User: The target is a PPOX class F420-dependent oxidoreductase from Dictyobacter: MSIEKEQASTPVSFDYLNGEQFILLKTFRKSGQAVPTPVWFAQDQGKLYITTMKGAAKVKRIHNNGSVLLAPCNRGGAVHGPEISGLGRELPLSEQPHAKEVLARKYGLLYKIIMTIGKLRKTQQTILEIQPGQ

The starting minibinder is: DEDEKEELKRELLALIRKFLQKASTLGSEQAEELAEQFLKIIYKVLYKNEDEDEDEEDFEFLMNKLAAVFEKFEKQLEKEKEKKEQ

The predicted pose of the binder on its target:
Amino acid sequence: MSIEKEQASTPVSFDYLNGEQFILLKTFRKSGQAVPTPVWFAQDQGKLYITTMKGAAKVKRIHNNGSVLLAPCNRGGAVHGPEISGLGRELPLSEQPHAKEVLARKYGLLYKIIMTIGKLRKTQQTILEIQPGQ
Amino acid sequence: DEDEKEELKRELLALIRKFLQKASTLGSEQAEELAEQFLKIIYKVLYKNEDEDEDEEDFEFLMNKLAAVFEKFEKQLEKEKEKKEQ
Repeated sequence: MSIEKEQASTPVSFDYLNGEQFILLKTFRKSGQAVPTPVWFAQDQGKLYITTMKGAAKVKRIHNNGSVLLAPCNRGGAVHGPEISGLGRELPLSEQPHAKEVLARKYGLLYKIIMTIGKLRKTQQTILEIQPGQ
Repeated sequence: DEDEKEELKRELLALIRKFLQKASTLGSEQAEELAEQFLKIIYKVLYKNEDEDEDEEDFEFLMNKLAAVFEKFEKQLEKEKEKKEQ
């Protein structure tokens, strides 16, 4: 008879982020130093999507260490809610069209403007996905 | 490549026109200030992308500045709605 001492933990939910425009996303250098960045996000099926540059330092940090912290914030990064953990990854290209659609639904005209500016600047953009951590 | 760039410029102008139309629903002074801020940010970005490496700071800076203009726009819309309800 096996002993089941470990209980399945309830996943942390992103529901408290409903209605928020920004999160302060913390990614980590190899040294362990946190690097906070206010970012746009959109929620879909319990996950968050974030648009950023393909070569951005936060993408490289997430490739090295997918553990992130996040909290709702104002435009300037001042936090106004609980910080929680998440697990981030860069989406493969096949999954990015759906995530971009979700982001466009949330930010509308502004998102379209930013994506068009990125195309004009020939910025390669990518999507980060964050699922709840522990 | 030049044809694709011109098409993207036309697309951007159409999107900017839509924003300016929304801004015109505000009072004339606030709409002009927000439109000027919006256009200055766009102009800076378009001129700066030729000579510099793209990095996280530049893209995030653009997104944050444009979001700032939109946030001010939304707050002004709420203010005008409250004014109407009095």

Where does it sit?

Reply: The binder's first two helices lie against the target helix spanning Leu109 to Arg121. Its third reaches the target's Phe22, Trp40, Met53, Lys58 and Arg75. Every structure and effect on binding here is a computational prediction, not a measurement.

User: Is a candidate with leucine in place of Ile16, tyrosine in place of Phe59 and aspartate in place of Glu71 a downgrade?

Reply: No, a predicted upgrade, and it becomes the working design. Tyr59 keeps the target's Met53 but shifts from Ile114 and Gln125 toward Arg121 and Thr123, polar neighbors that may suit its hydroxyl. Asp71 trades a salt bridge with target Arg75 for contact with Gln21, and Leu16 grazes target Ile113. No single mutation can take the credit.

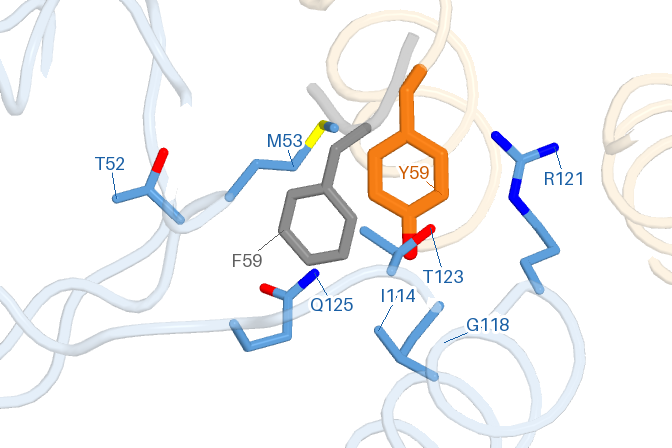
Tyrosine (orange) in place of Phe59 (gray), with target residues in blue, including Met53, Arg121 and Thr123. The close-ups each come from a single predicted structure, whose polar contacts are dashed; the text goes by what most predictions agree on, which may be fewer bonds.

User: Should valine in place of Leu8, with phenylalanine in place of Glu54, be avoided?

Reply: Not necessarily; the pair is predicted neutral, so the working design stands. Val8 still meets target Lys119 and Leu120. Phe54 replaces a salt bridge to target Arg121 with packing against it and Thr123, while Tyr59 loses both contacts.

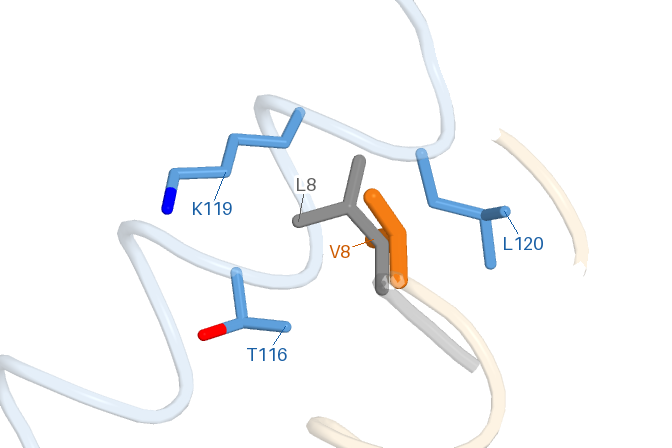
Valine in place of Leu8, near target Lys119 and Leu120.

User: Is arginine in place of Leu66 an improvement or a regression?

Reply: A large predicted regression, with no reliable placement of the binder. Leu66 rests against target Ile114, a greasy surface that probably cannot accommodate a charge.

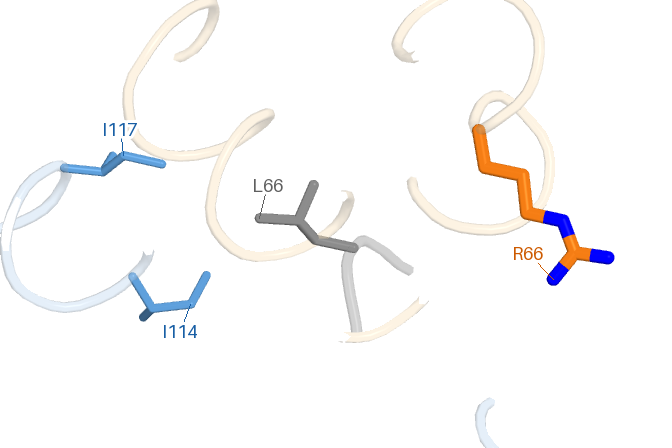
Arginine in place of Leu66, overlaid on the earlier pose beside target Ile114 and Ile117.

User: Would I regret ordering tryptophan in place of Asn64?

Reply: No, predicted binding improves, and this becomes the working design. Asn64 hydrogen-bonds to target Trp40 and the Pro38 backbone. Tryptophan instead spreads across target Pro38, Val39, Arg75 and Gly76, and binder Asp71 gains a salt bridge to Arg75. The broad ring apparently outweighs the lost hydrogen bonds.

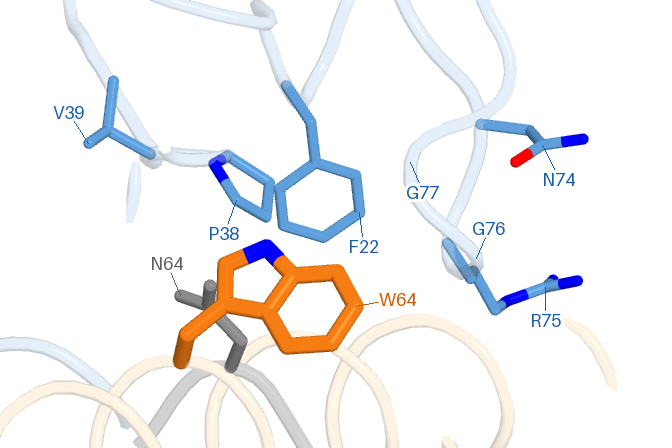
Tryptophan in place of Asn64, near target Pro38, Val39 and Arg75.

User: Does isoleucine in place of both Leu12 and Glu56 weaken the interaction?

Reply: Yes, sharply, in the prediction. Ile12 keeps target Thr116, Ile117 and Leu120, and Ile56 adds Ala56 to target Met53 and Gly55. Binder Leu46 loses target Leu120 and binder Lys72 nears the like-charged target Arg75, but these shifts hardly explain so large a drop.

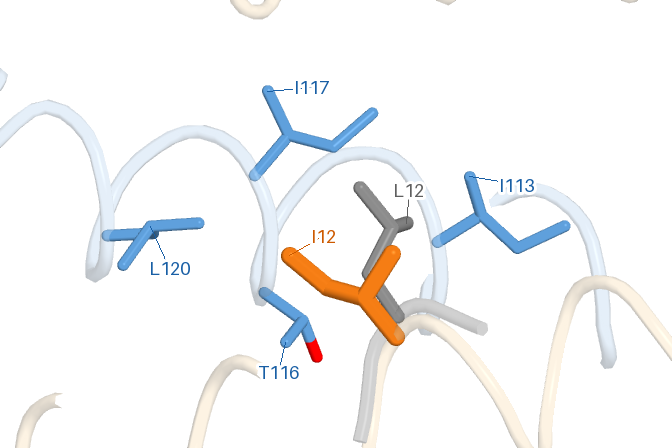
Isoleucine in place of Leu12, near target Thr116, Ile117 and Leu120.

User: Rank tyrosine in place of Leu8 against the working design: which binds more strongly?

Reply: Neither; they are predicted equivalent, so leucine stays. Both side chains lie against target Lys119 and Leu120, and the ring finds no new partner.

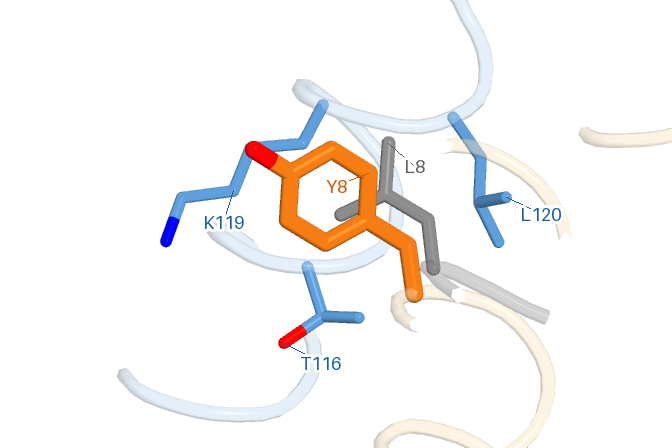
Tyrosine in place of Leu8, near target Lys119 and Leu120.

User: Is it a downgrade to put phenylalanine in place of Lys48, histidine in place of Tyr59 and alanine in place of the binder's Lys75?

Reply: Yes, a predicted downgrade. His59 keeps target Met53 and Thr123, but its hydrogen bond moves from Thr123 to Arg121, against which it no longer packs. Phe48 and Ala75 make no lasting contact. Removing a like charge near target Arg75 seems helpful, so the smaller ring at 59 is a suspect, though unproven.

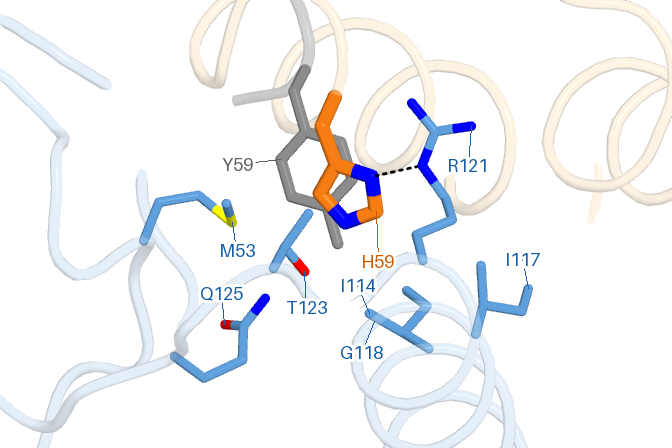
Histidine in place of Tyr59, near target Met53, Arg121 and Thr123.

User: Should I avoid combining glutamine in place of Leu16, isoleucine in place of Glu52 and leucine in place of Asp71?

Reply: Yes, predicted binding drops steeply. Leu71 adds target Tyr107 and Leu110 but forfeits the Arg75 salt bridge. Gln16 leaves target Ile113, Ile52 only brushes target Arg121, and the binder's second helix loses some packing. Any of these could contribute.

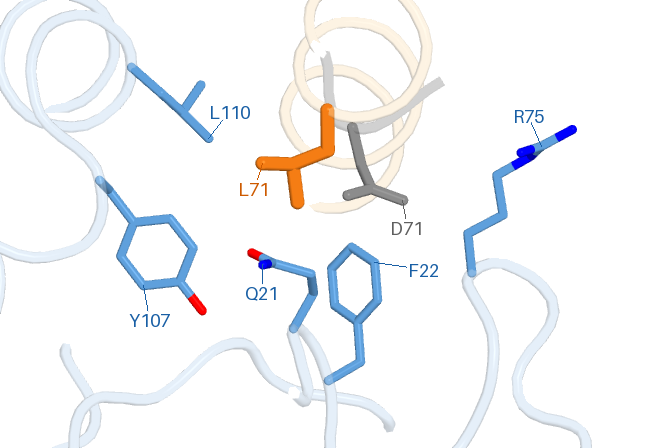
Leucine in place of Asp71, near target Phe22, Arg75, Tyr107 and Leu110.

User: Is methionine in place of Glu54, with isoleucine in place of Met63, an improvement or a regression?

Reply: A predicted improvement, and both carry into the working design. Glu54 has no stable partner by now, whereas Met54 lies against target Arg121, as does binder Leu46. Ile63 keeps target Ile114. Arginine's hydrocarbon stem may welcome nonpolar neighbors, though neither mutation is isolated.

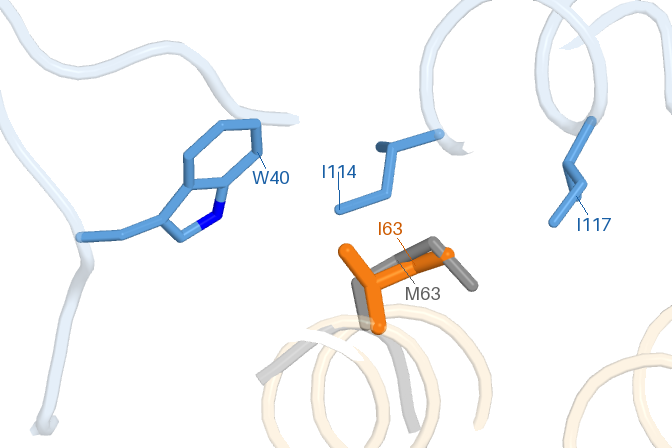
Isoleucine in place of Met63, near target Trp40, Ile114 and Ile117.

User: On this background, would I regret tyrosine in place of Leu8?

Reply: Probably; predicted binding is much worse. Tyr8 still meets target Lys119 and Leu120. Far away, binder Glu60 loses a hydrogen bond to the target's Met53 backbone, and binder Ala67 and Asp71 leave target Phe22. Nothing local explains the drop.

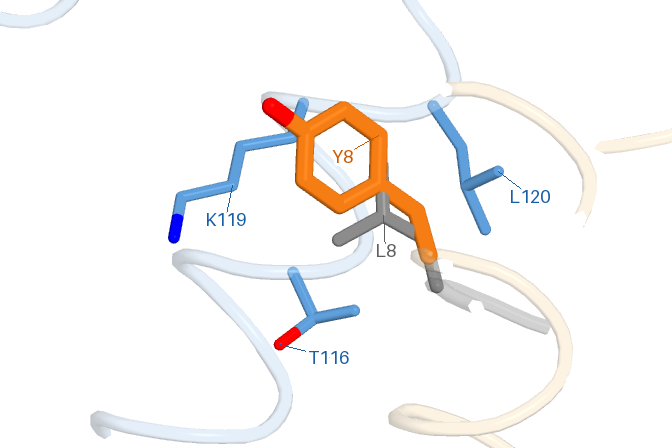
Tyrosine in place of Leu8, beside target Thr116, Lys119 and Leu120.

User: Does asparagine in place of Lys5, with arginine in place of Phe61, weaken the interaction?

Reply: No, it is predicted to be essentially unaffected, and neither is kept. Position 5 swaps a glancing contact with target Leu120 for a hydrogen bond to Lys122. Position 61 engages the target in neither form.

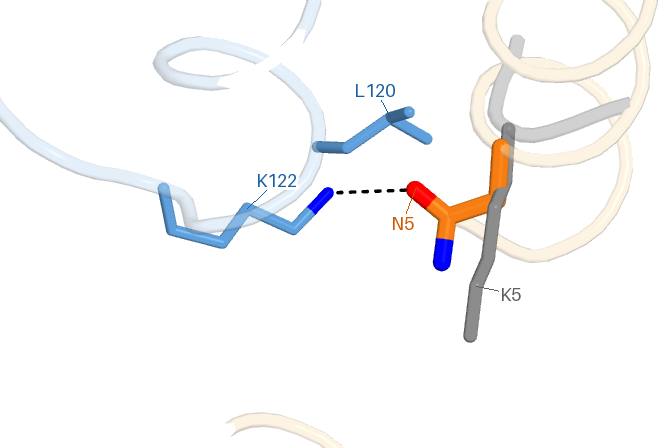
Asparagine in place of Lys5, near target Leu120 and Lys122.

User: Which binds more strongly, the working design or serine in place of Ala67?

Reply: The working design, by prediction. Serine touches target Trp40 and hydrogen-bonds to Arg75, but gives up alanine's contact with target Phe22, which binder Asp71 also loses. That aromatic patch seems to prefer a nonpolar partner.

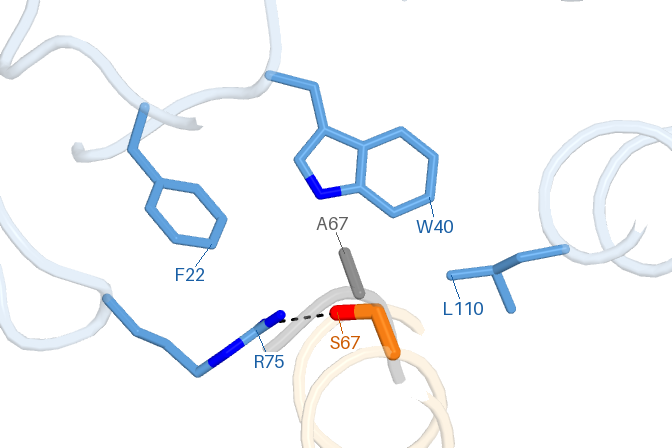
Serine in place of Ala67, near target Phe22, Trp40 and Arg75.

User: Is arginine in place of Leu66 a downgrade from the present working design?

Reply: Yes, a severe predicted one, again without a trustworthy pose. Leu66 now only skims target Leu110 and Ile117, so the cost probably comes from charging a nonpolar region or disturbing the binder's own packing.

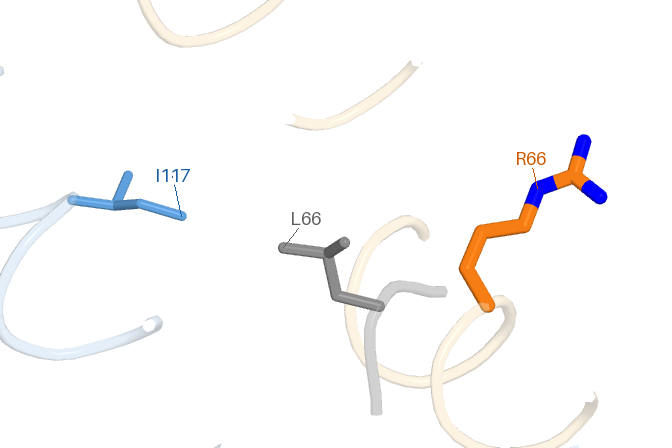
Arginine in place of Leu66, near target Ile117.

User: Should tyrosine in place of both Leu8 and Phe70, with alanine in place of Phe19, be avoided?

Reply: Yes, predicted binding drops. Tyr8 keeps target Lys119 and Leu120, Tyr70 keeps Leu110, and Ala19 still grazes Leu109. The contacts offer no explanation; losing Phe19's bulk might loosen the binder itself.

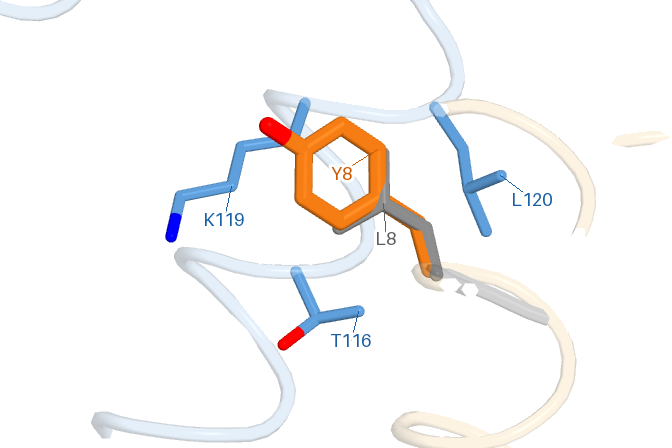
Tyrosine in place of Leu8, next to target Lys119 and Leu120.

User: Is tyrosine in place of Leu8, with alanine in place of Ser24, an improvement or a regression?

Reply: Neither; it is predicted on par and is not adopted. Position 24 stays clear of the target, and Tyr8 keeps leucine's partners. This casts doubt on the steep loss with Tyr8 alone, though tyrosine shows no benefit in any candidate.

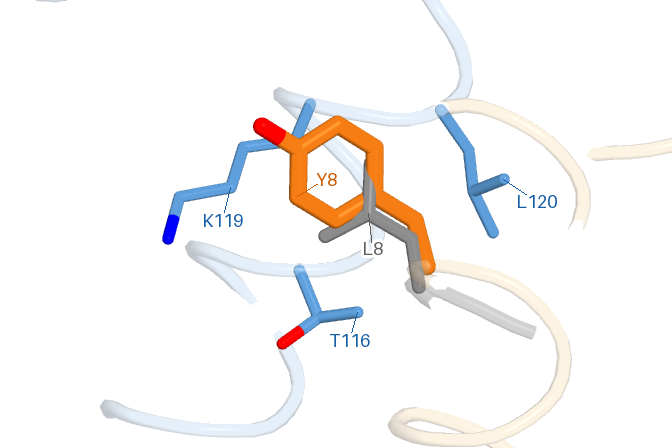
Tyrosine in place of Leu8, with target Thr116, Lys119 and Leu120.

User: Would I regret tyrosine in place of Phe70 by itself?

Reply: Not really; predicted binding is unchanged, and phenylalanine stays. Either ring covers target Leu110, so the hydroxyl seems tolerated and is an unlikely sole cause of the triple mutant's loss.

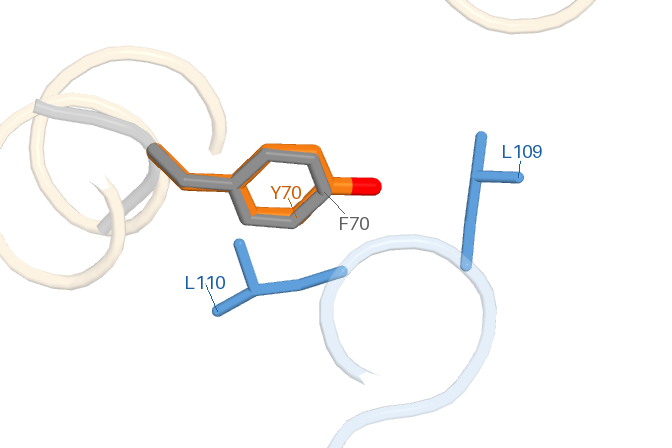
Tyrosine in place of Phe70, near target Leu109 and Leu110.

User: Does leucine in place of Tyr59, with glutamate in place of Leu66, weaken the interaction?

Reply: Yes, greatly in the prediction, which finds no dependable pose. The candidate removes the ring against target Met53, Arg121 and Thr123 and puts a charge near Leu110 and Ile117. The arginine results make position 66 the likelier cause, but Leu59 may contribute.

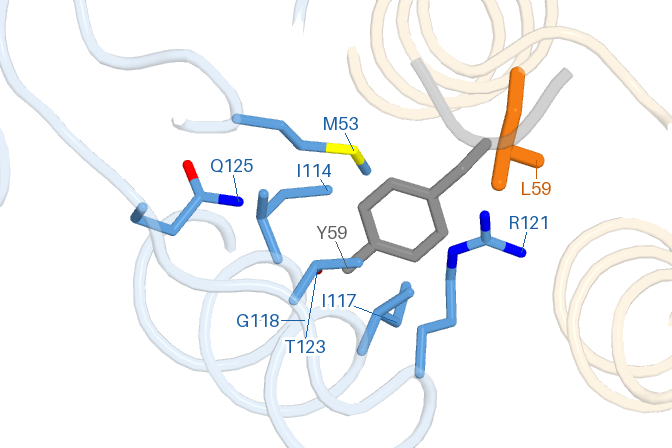
Leucine in place of Tyr59, near target Met53, Arg121 and Thr123.

User: Rank aspartate in place of Trp64 against the working design.

Reply: The working design is predicted to bind far more strongly. Aspartate forms a salt bridge and a backbone hydrogen bond with target Arg75 but abandons Phe22, Pro38 and Val39. As with asparagine, polar bonds apparently cannot match the ring's coverage.

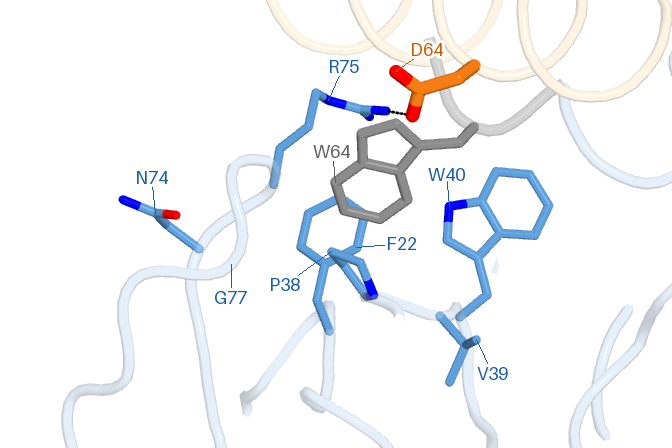
Aspartate in place of Trp64, near target Phe22, Pro38, Val39 and Arg75.

User: Which design is best overall?

Reply: The one carrying Leu16, Met54, Tyr59, Ile63, Trp64 and Asp71, with a confidently modelled interface and predicted binding far better than the start: DEDEKEELKRELLALLRKFLQKASTLGSEQAEELAEQFLKIIYKVLYKNEDEDMDEEDYEFLIWKLAAVFDKFEKQLEKEKEKKEQ

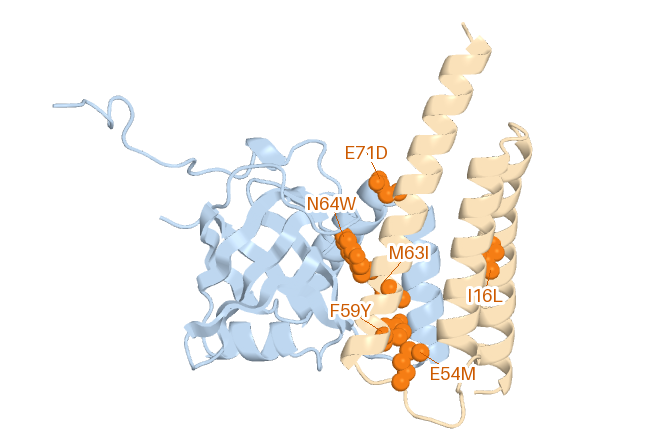
The final complex, target pale blue and binder pale orange, with side chains that differ from the start as orange spheres.

User: What does this target want from a binder?

Reply: The predictions favor nonpolar coverage in two areas. Binder Leu8, Leu12, Leu15, Phe38, Ile42, Leu46, Ile63 and Phe70 line the target helix from Leu109 to Arg121. Around target Phe22, Pro38 and Val39, they favor tryptophan at binder position 64, the clearest single gain, and alanine at 67.

Tyr59 and Met54 against target Arg121, and Asp71 paired with target Arg75, are favored only as parts of combined changes. Binder Glu60 holds target Thr52 and Lys58 through polar bonds, though no candidate tests it. Position 70 accepts phenylalanine or tyrosine, while 5, 24 and 61 appear tolerant.

The predictions argue against a charge at 66, a small polar residue at 64 and serine at 67. At 64 and 67, hydrogen bonds or salt bridges do not appear to repay the nonpolar packing they displace.